# Redesigning an antibody Fv against an archaeal thioredoxin

The target is thioredoxin from a Thermoprotei archaeon.

Target sequence: MKLLESHSDLRMFIKNNEIALIAFLDMNKANDRYFHDVLTVLERRAGYMISFAFVDIGKDSDSQALLPQGRVTPLVRLYVRGVKTFEQEGCFGEFLSDLAALKQGIKDVLKSRGYKTLF

Starting Fv, heavy then light chain, each numbered sequentially from 1: VH: EVQLLESGGDLIQPGGSLRLSCAASGVPLGFSPISWVRQAPGKGLEWVSIIFIEGYTNYADSVKGRFTISRDNSKNTLYLQMHSLRAEDTAVYYCARSKGPPEMSVWGKGTTVTVSS VL: DIVMTQSPSFLSASVGDRVTITCRASQGIGIGLAWYQQKPGKAPKLLIQAASKLGSGVPSRFSGSGSGTEFTLTISSLQPEDFATYYCQQGFRLPFTFGQGTKVEIK

Co-folded model of the target and the binder:
């Protein structure tokens, strides 16, 4: 999963990918490291159509500024043609539940926009 | 029912090496983070190491560089390889599994490591 | 490292008493706290997760509260089987750390 390190990286990633998933994570938090694993598993299934990236807000103060104001990690956003279409803050903390919730929410949004999902 | 069973604890001299095993049943080990936790005689609990679902590992400073956590999913077994053992490593060693961090919901019964001359 | 400090280290109480144990974190951990019970010669048992969520099969006389840096475990009516040592543990950041423990004796 690609690491993004600046606002410019974020803008370019959203612009250059038709379907982009961006996760904001603090990799010093145990829950967020676990959630990175959930996303890595999802990427193996959905990576043929969704571009995955994350921001590690625990890396340094510049990276922490990339977290949207008032939000907490883990935070997932899905962009379709540059428009935010799905957002999830937090997680269940259980692997099968977290994976299922992400798949269900993302597939619903993509199907409503005319995409065929095979994941 | 998820069950964890540690083995491999022994009496060993300082500077020796030992490998602990934790055999799991009832669930694949690869679906959750798994930790080693130890308890010296008459003392409290000390977290030792963790392995995450995709293989990221972390260690307490007291064991870093001397201990290695690993997992064999085909055998559904967690390992702790210990080198350069010291008297302060004497403890009961538990493996502990969570559905997700931060809590450890399933514990083994422990295996005893004694490091003495 | 996040230091976890329990109070008291030891207490003695009668059956039926309300018992309160506190745990303080050296920095904010949100609700990333668990409580464990350990009886002599046994492995720890999870009592409370996420500061207040009761573990599977845990009697309702146990409850947890708190967030940030200050947390409480309460036993509403102490039973003879509650003789044990109790530990808090933060699982918010690595390395995970435990409190020093609270030994509860029944009079």
């Amino acid at each position: 999963m690609k690491l993004l390190e600046s606002h410019s990286d974020l803008r370019m990633f959203i612009k250059n990918n038709e379907i982009a998933l961006i996760a904001f994570l603090d990799m010093n938090k145990a829950n967020d490291r676990y959630f990175h694993d959930v996303l890595t598993v999802l990427e193996r299934r959905a990576g043929y159509m969704i571009s995955f990236a994350f921001v590690d807000i625990g890396k340094d103060s510049d990276s922490q500024a990339l977290l949207p104001q008032g939000r907490v990690t883990p935070l997932v956003r899905l962009y379709v043609r540059g428009v935010k279409t799905f957002e999830q803050e937090g997680c269940f903390g259980e692997f099968l539940s977290d994976l299922a919730a992400l798949k269900q929410g993302i597939k619903d949004v993509l199907k409503s926009r005319g995409y065929k999902t095979l994941f | 029912e998820v069950q964890l069973l540690e083995s491999g604890g022994d009496l060993i001299q300082p500077g020796g090496s030992l490998r602990l095993s934790c055999a799991a049943s009832g669930v694949p080990l690869g679906f959750s983070p798994i930790s080693w936790v130890r308890q010296a005689p008459g003392k409290g609990l000390e977290w030792v190491s963790i392995i995450f679902i995709e293989g990221y590992t972390n260690y307490a400073d007291s064991v870093k560089g001397r201990f290695t956590i690993s997992r064999d999913n085909s055998k559904n077994t967690l390992y702790l390889q210990m080198h350069s053992l010291r008297a302060e490593d004497t403890a009961v060693y538990y493996c502990a599994r969570s559905k997700g961090p931060p809590e450890m919901s399933v514990w083994g019964k422990g295996t005893t490591v004694t490091v003495s001359s | 490292d996040i230091v976890m400090t329990q109070s008291p280290s030891f207490l003695s109480a009668s059956v039926g008493d309300r018992v309160t144990i506190t745990c303080r974190a050296s920095q904010g951990i949100g609700i990333g706290l668990a409580w464990y019970q350990q009886k002599p010669g046994k492995a720890p048992k999870l009592l409370i997760q996420a500061a207040s969520k009761l573990g599977s099969g845990v009697p309702s006389r146990f409850s947890g509260s708190g967030s940030g840096t200050e947390f409480t475990l309460t036993i509403s009516s102490l039973q003879p089987e509650d003789f044990a040592t109790y530990y808090c543990q933060q699982g918010f950041r690595l390395p995970f750390t435990f409190g020093q423990g609270t030994k509860v004796e029944i009079k």

The structures and binding effects described here are all computed predictions; none has been measured.

## 1. Heavy-chain F52W + G100E, light-chain F96H

What happens when F52 in CDR-H2 becomes a larger aromatic, G100 in CDR-H3 gains an acidic side chain, and F96 in CDR-L3 becomes a polar ring?

Result: This variant is expected to be a far weaker binder, so the starting design remains the working design. There, F52 packs against target A30, R33 and Y34, G100 shares a backbone-to-backbone hydrogen bond with target G93, and F96 rests on target A30. With all three replaced, the model finds no dependable placement. The trial cannot say which replacement matters most.

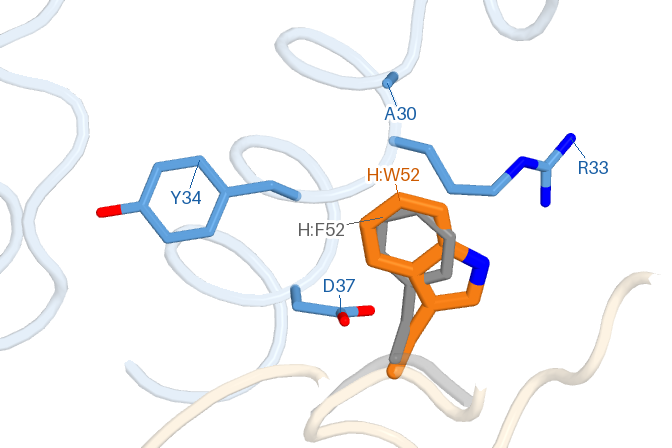
Heavy-chain F52W laid onto the earlier pose, with the old side chain in gray, the new one in orange and target A30, R33, Y34 and D37 in blue. These views use one predicted model apiece and draw its polar contacts as dashes; the discussion ignores those that don't recur across predictions.

## 2. Heavy-chain P101G

Does CDR-H3 need the proline at 101, or will glycine, with no side chain, do?

Result: P101G is strongly disfavored by the calculation, and P101 stays. In the working design this proline packs on target A30 and Y34. Glycine has nothing to offer those two residues and also makes the loop more flexible, which may be why the predicted complex loses its definition.

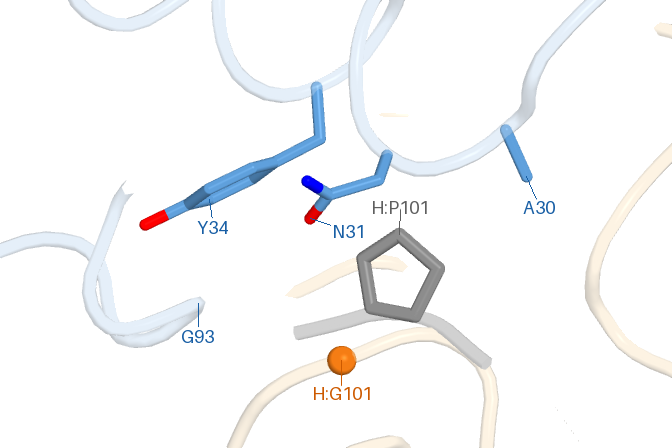
Heavy-chain P101G laid onto the earlier pose, near target A30, N31, Y34 and G93.

## 3. Heavy-chain G100P

Next door, can G100 be exchanged for rigid, nonpolar proline?

Result: On its own, G100P comes out far behind in the prediction and is not kept. G100 forms a backbone-to-backbone hydrogen bond with target G93. Proline lacks a backbone N–H and restricts the chain, so the loop may no longer settle as before; the model gives no reliable pose to check.

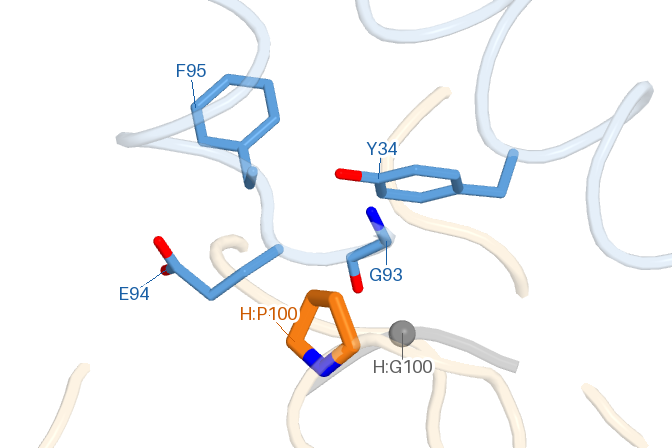
Heavy-chain G100P laid onto the earlier pose, near target Y34, G93, E94 and F95.

## 4. Heavy-chain F31A

F31 belongs to CDR-H1. Can its aromatic ring be trimmed to a methyl group?

Result: F31A is computed to be highly unfavorable, and the working design keeps F31. That is a surprisingly large effect, because F31 makes only marginal contact with target F95 in this pose. The listed contacts do not explain it, and the variant yields no trustworthy arrangement to compare.

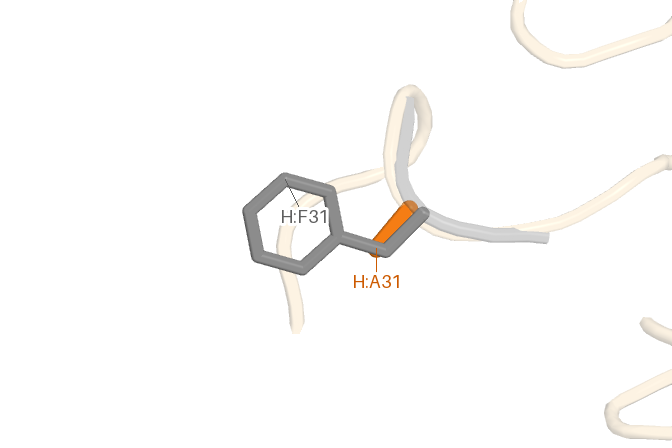
Heavy-chain F31A laid onto the earlier pose, with no target residue close enough to be drawn.

## 5. Heavy-chain I53Y

Would a large aromatic with a hydroxyl serve better than the branched aliphatic I53 in CDR-H2?

Result: The prediction places I53Y far behind, so isoleucine remains. I53 packs on target Y34, D37 and F95, and its backbone hydrogen-bonds to D37. Tyrosine may simply be too big for the space isoleucine occupies, though without a settled pose that is only an inference.

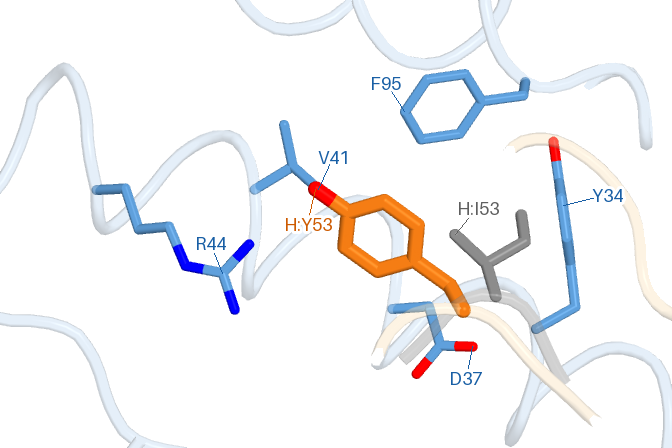
Heavy-chain I53Y laid onto the earlier pose, near target Y34, D37, V41, R44 and F95.

## 6. Light-chain R93Y

In CDR-L3, what if the positive charge of R93 is traded for an aromatic ring?

Result: R93Y is strongly favored by the calculation and becomes part of the working design. The old arginine forms a salt bridge with target D26. The new tyrosine gives that up and packs on target N28 and K29 instead. Elsewhere, heavy-chain P101 gains contact with target N31, while heavy-chain K99 loses its contact with target E94. One plausible reading is that a broad aromatic surface beside K29 is worth more here than a single charge pair.

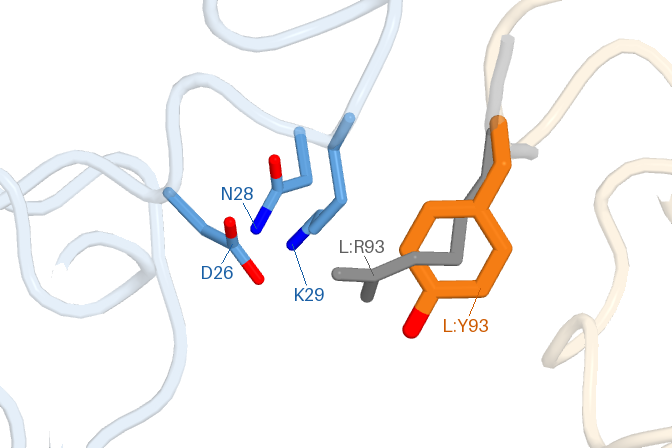
Light-chain R93Y beside target D26, N28 and K29.

## 7. Heavy-chain Y56P

Y56 sits late in CDR-H2. Can a compact proline take over from its aromatic ring?

Result: Y56P is expected to be a far weaker binder, and Y56 is retained. The tyrosine packs on target R33, a partner well suited to an aromatic face. Proline cannot supply that ring, which may account for the loss of a well-defined predicted complex.

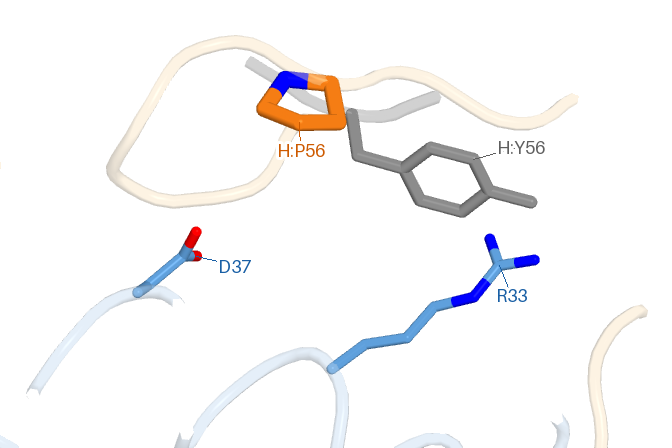
Heavy-chain Y56P near target R33 and D37.

## 8. Heavy-chain F52Y

F52 returns, this time with a gentler change: does adding one hydroxyl help?

Result: No; F52Y comes out far behind in the prediction, and phenylalanine stays. The tyrosine side chain does gain a hydrogen bond to the backbone of target A30, and it packs on R33, Y34 and D37. But its packing on A30 is gone, as is the contact between heavy-chain P33 and target Y34. The polar group may fit poorly in a largely nonpolar contact, although these shifts seem modest for so large a drop.

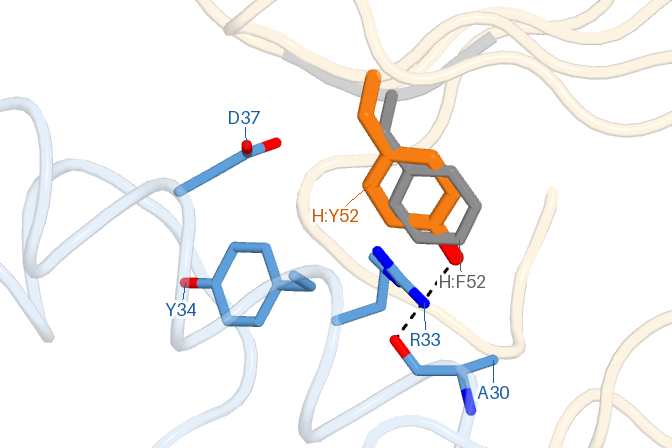
Heavy-chain F52Y near target A30, R33, Y34 and D37.

## 9. Heavy-chain E54N

What if E54 in CDR-H2 becomes asparagine, which is shorter and uncharged?

Result: E54N is computed to be strongly unfavorable, leaving E54 in place. The glutamate packs on target D37 and T40 and forms a salt bridge with R44. Asparagine keeps the backbone hydrogen bond to D37 and adds another hydrogen bond there, but it loses both T40 and R44. Heavy-chain F31 also gives up target F95 and L96, and P101 gives up N31, while K99 regains E94. The shorter side chain probably cannot reach far enough along the helix.

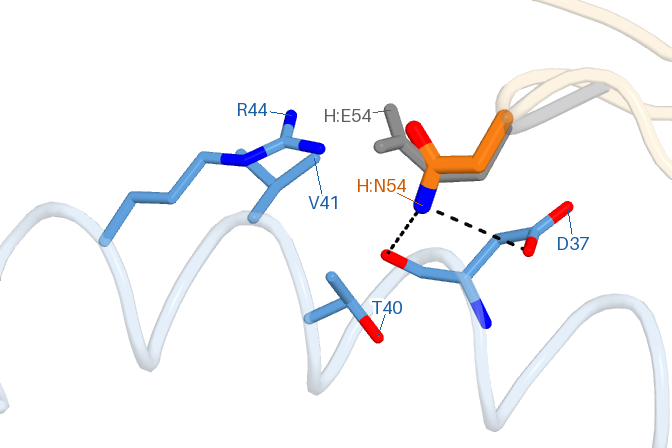
Heavy-chain E54N near target D37, T40, V41 and R44.

## 10. Light-chain F96Y

Can F96 in CDR-L3 carry a hydroxyl?

Result: F96Y is disfavored by the calculation, plainly though less severely than many other variants, and F96 is kept. Both the old and the new ring pack on target A30, so the contacts do not explain the deficit.

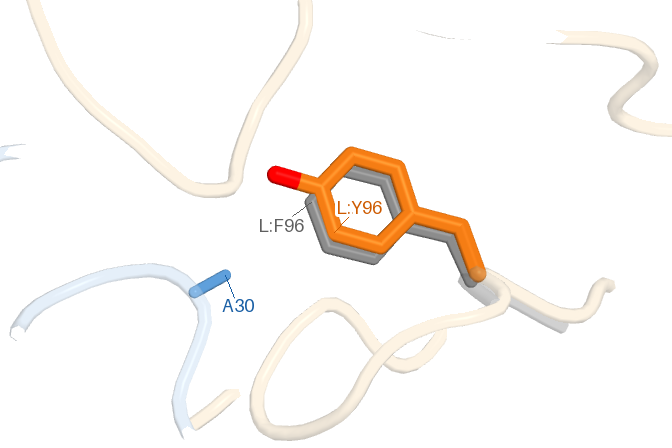
Light-chain F96Y beside target A30.

## 11. Heavy-chain I53G

How much of I53's role belongs to its side chain? Glycine removes it entirely.

Result: I53G is expected to bind far more weakly, so I53 stays. The backbone hydrogen bond to target D37 survives, but packing on Y34, D37 and F95 disappears. Heavy-chain F31 also loses target L96. New contacts from K99 to target E94 and F95 do not compensate, which suggests that the nonpolar side chain at 53 is essential.

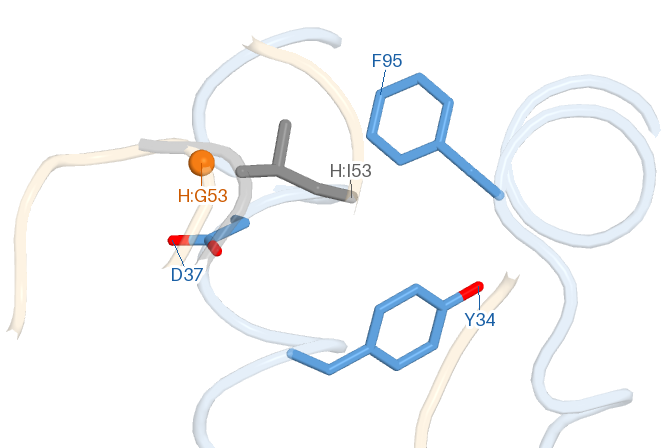
Heavy-chain I53G near target Y34, D37 and F95.

## 12. Heavy-chain I53V, light-chain F92L + L94F

Can three exchanges among nonpolar residues, one in CDR-H2 and two in CDR-L3, preserve the interface?

Result: The combination falls far behind in the prediction and is dropped. V53 keeps target D37 and F95 but loses Y34. L92 retains its packing on target K29 and its backbone hydrogen bond with A30, and F94 gains packing on A30. The lost Y34 contact may contribute, but the trial does not separate the three replacements.

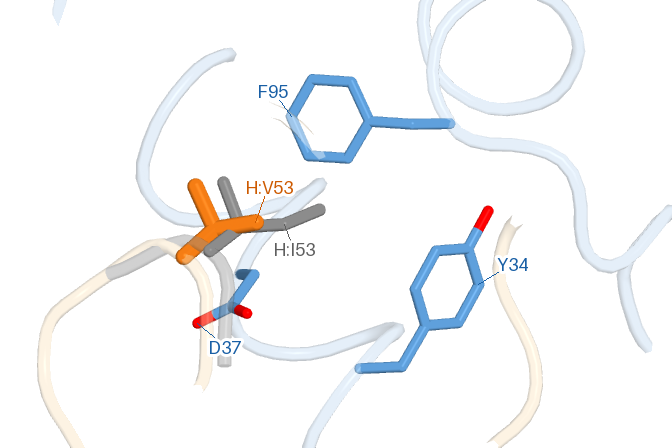
Heavy-chain I53V near target Y34, D37 and F95.

## 13. Heavy-chain I53L + Y56A, light-chain Y93R

What if I53 changes to its isomer leucine, Y56 shrinks to alanine, and light-chain position 93 goes back to arginine?

Result: This variant is computed to be highly unfavorable, and none of it is carried forward. The binder adopts a different pose: L53 moves to target L96 and S97, while A56 and R93 hold no steady contact. Removing two aromatic rings may loosen the original arrangement, but the three effects cannot be told apart.

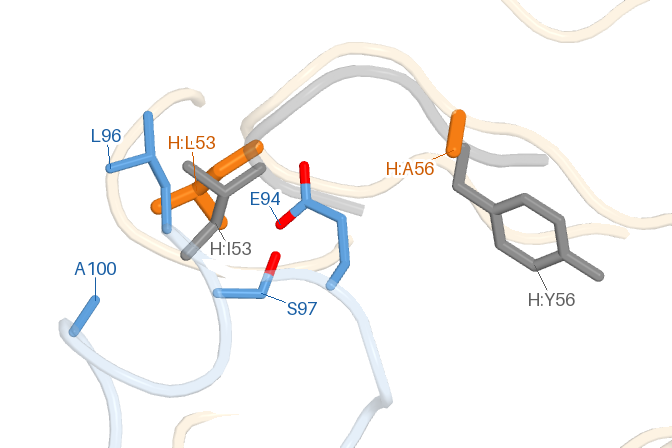
Heavy-chain I53L and Y56A in the new pose, with the old binder laid over it, near target E94, L96, S97 and A100.

## 14. Heavy-chain E54L + S98F + G100P

Here E54 swaps its charge for a nonpolar side chain, S98 in CDR-H3 becomes a large aromatic, and G100P returns in new company. Do they work together?

Result: The trio comes out ahead in the prediction, and all three replacements join the working design. L54 loses the salt bridge with target R44 but keeps D37 and T40 and adds V41. F98 packs on target A30, where S98 had no steady contact. P100 trades its backbone bond with G93 for packing on N31, Y34 and G93. K99 now packs on E94 and forms a salt bridge with it, though P101 loses N31. Greater nonpolar contact is a likely theme, but credit belongs to the set.

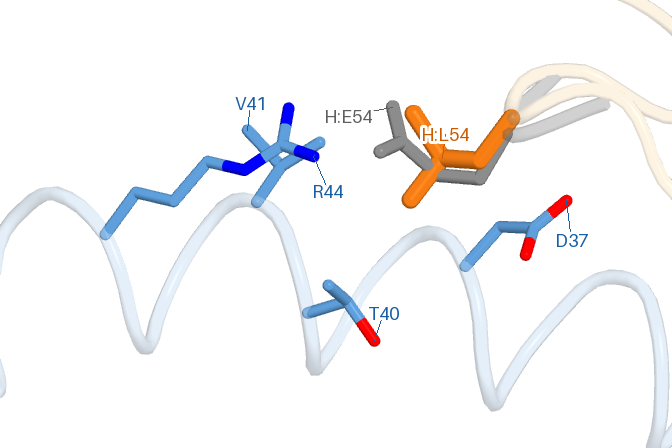
Heavy-chain E54L near target D37, T40, V41 and R44.

## 15. Heavy-chain F98Y

Does the new aromatic at 98 benefit from a hydroxyl?

Result: F98Y is predicted to be about level with the working design, so F98 stays. Either ring packs on target A30, in keeping with the near-identical outcome.

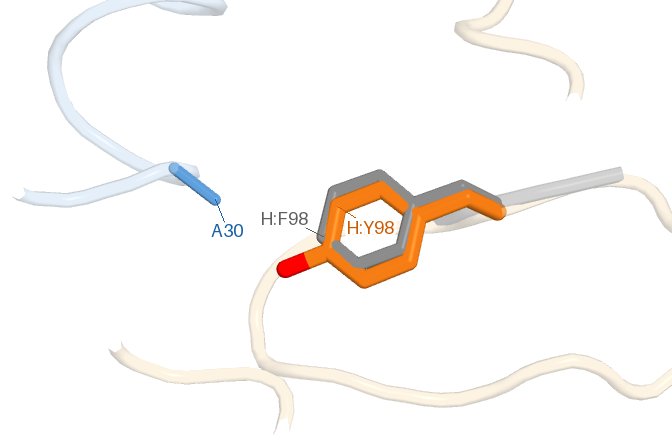
Heavy-chain F98Y beside target A30.

## The final design

The best design overall carries light-chain R93Y with heavy-chain E54L + S98F + G100P, and is expected to be a far stronger binder than the starting Fv.

Final Fv, heavy then light chain: VH: EVQLLESGGDLIQPGGSLRLSCAASGVPLGFSPISWVRQAPGKGLEWVSIIFILGYTNYADSVKGRFTISRDNSKNTLYLQMHSLRAEDTAVYYCARFKPPPEMSVWGKGTTVTVSS VL: DIVMTQSPSFLSASVGDRVTITCRASQGIGIGLAWYQQKPGKAPKLLIQAASKLGSGVPSRFSGSGSGTEFTLTISSLQPEDFATYYCQQGFYLPFTFGQGTKVEIK

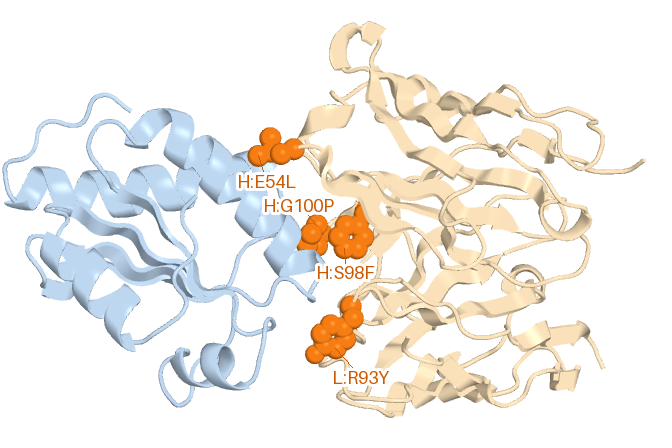
The whole final complex, with the target in pale blue, the binder in pale orange and the side chains that differ from the start as orange spheres.

## What this target wants from a binder

The predictions favor a mostly nonpolar and aromatic surface laid along the target's helical stretch from A30 to V41, with charge reserved for its edge.

In CDR-H2, position 52 calls for phenylalanine; even tyrosine is disfavored. Position 53 wants isoleucine: glycine is too small and tyrosine fails, while valine and leucine were tried only in combinations. Position 54 should reach T40. Leucine does so within a successful set, whereas shorter asparagine does not. Y56 offers an aromatic ring to R33 and is best left alone.

In CDR-H3, an aromatic at 98 suits A30, with or without a hydroxyl, and P101 should stay. Proline at 100 is favored only alongside E54L and S98F, so it is risky by itself. Nearby, R97 and K99 both form salt bridges with E94 in the final model, a sensible use of positive charge. F31 in CDR-H1 also deserves protection, even though its early contacts did not show why.

In CDR-L3, tyrosine at 93 is preferred to arginine, and phenylalanine at 96 to tyrosine. Across the interface, the pattern to avoid is trimming side chains that fill space, or adding polar groups to nonpolar contacts on the assumption that an extra hydrogen bond will pay for them.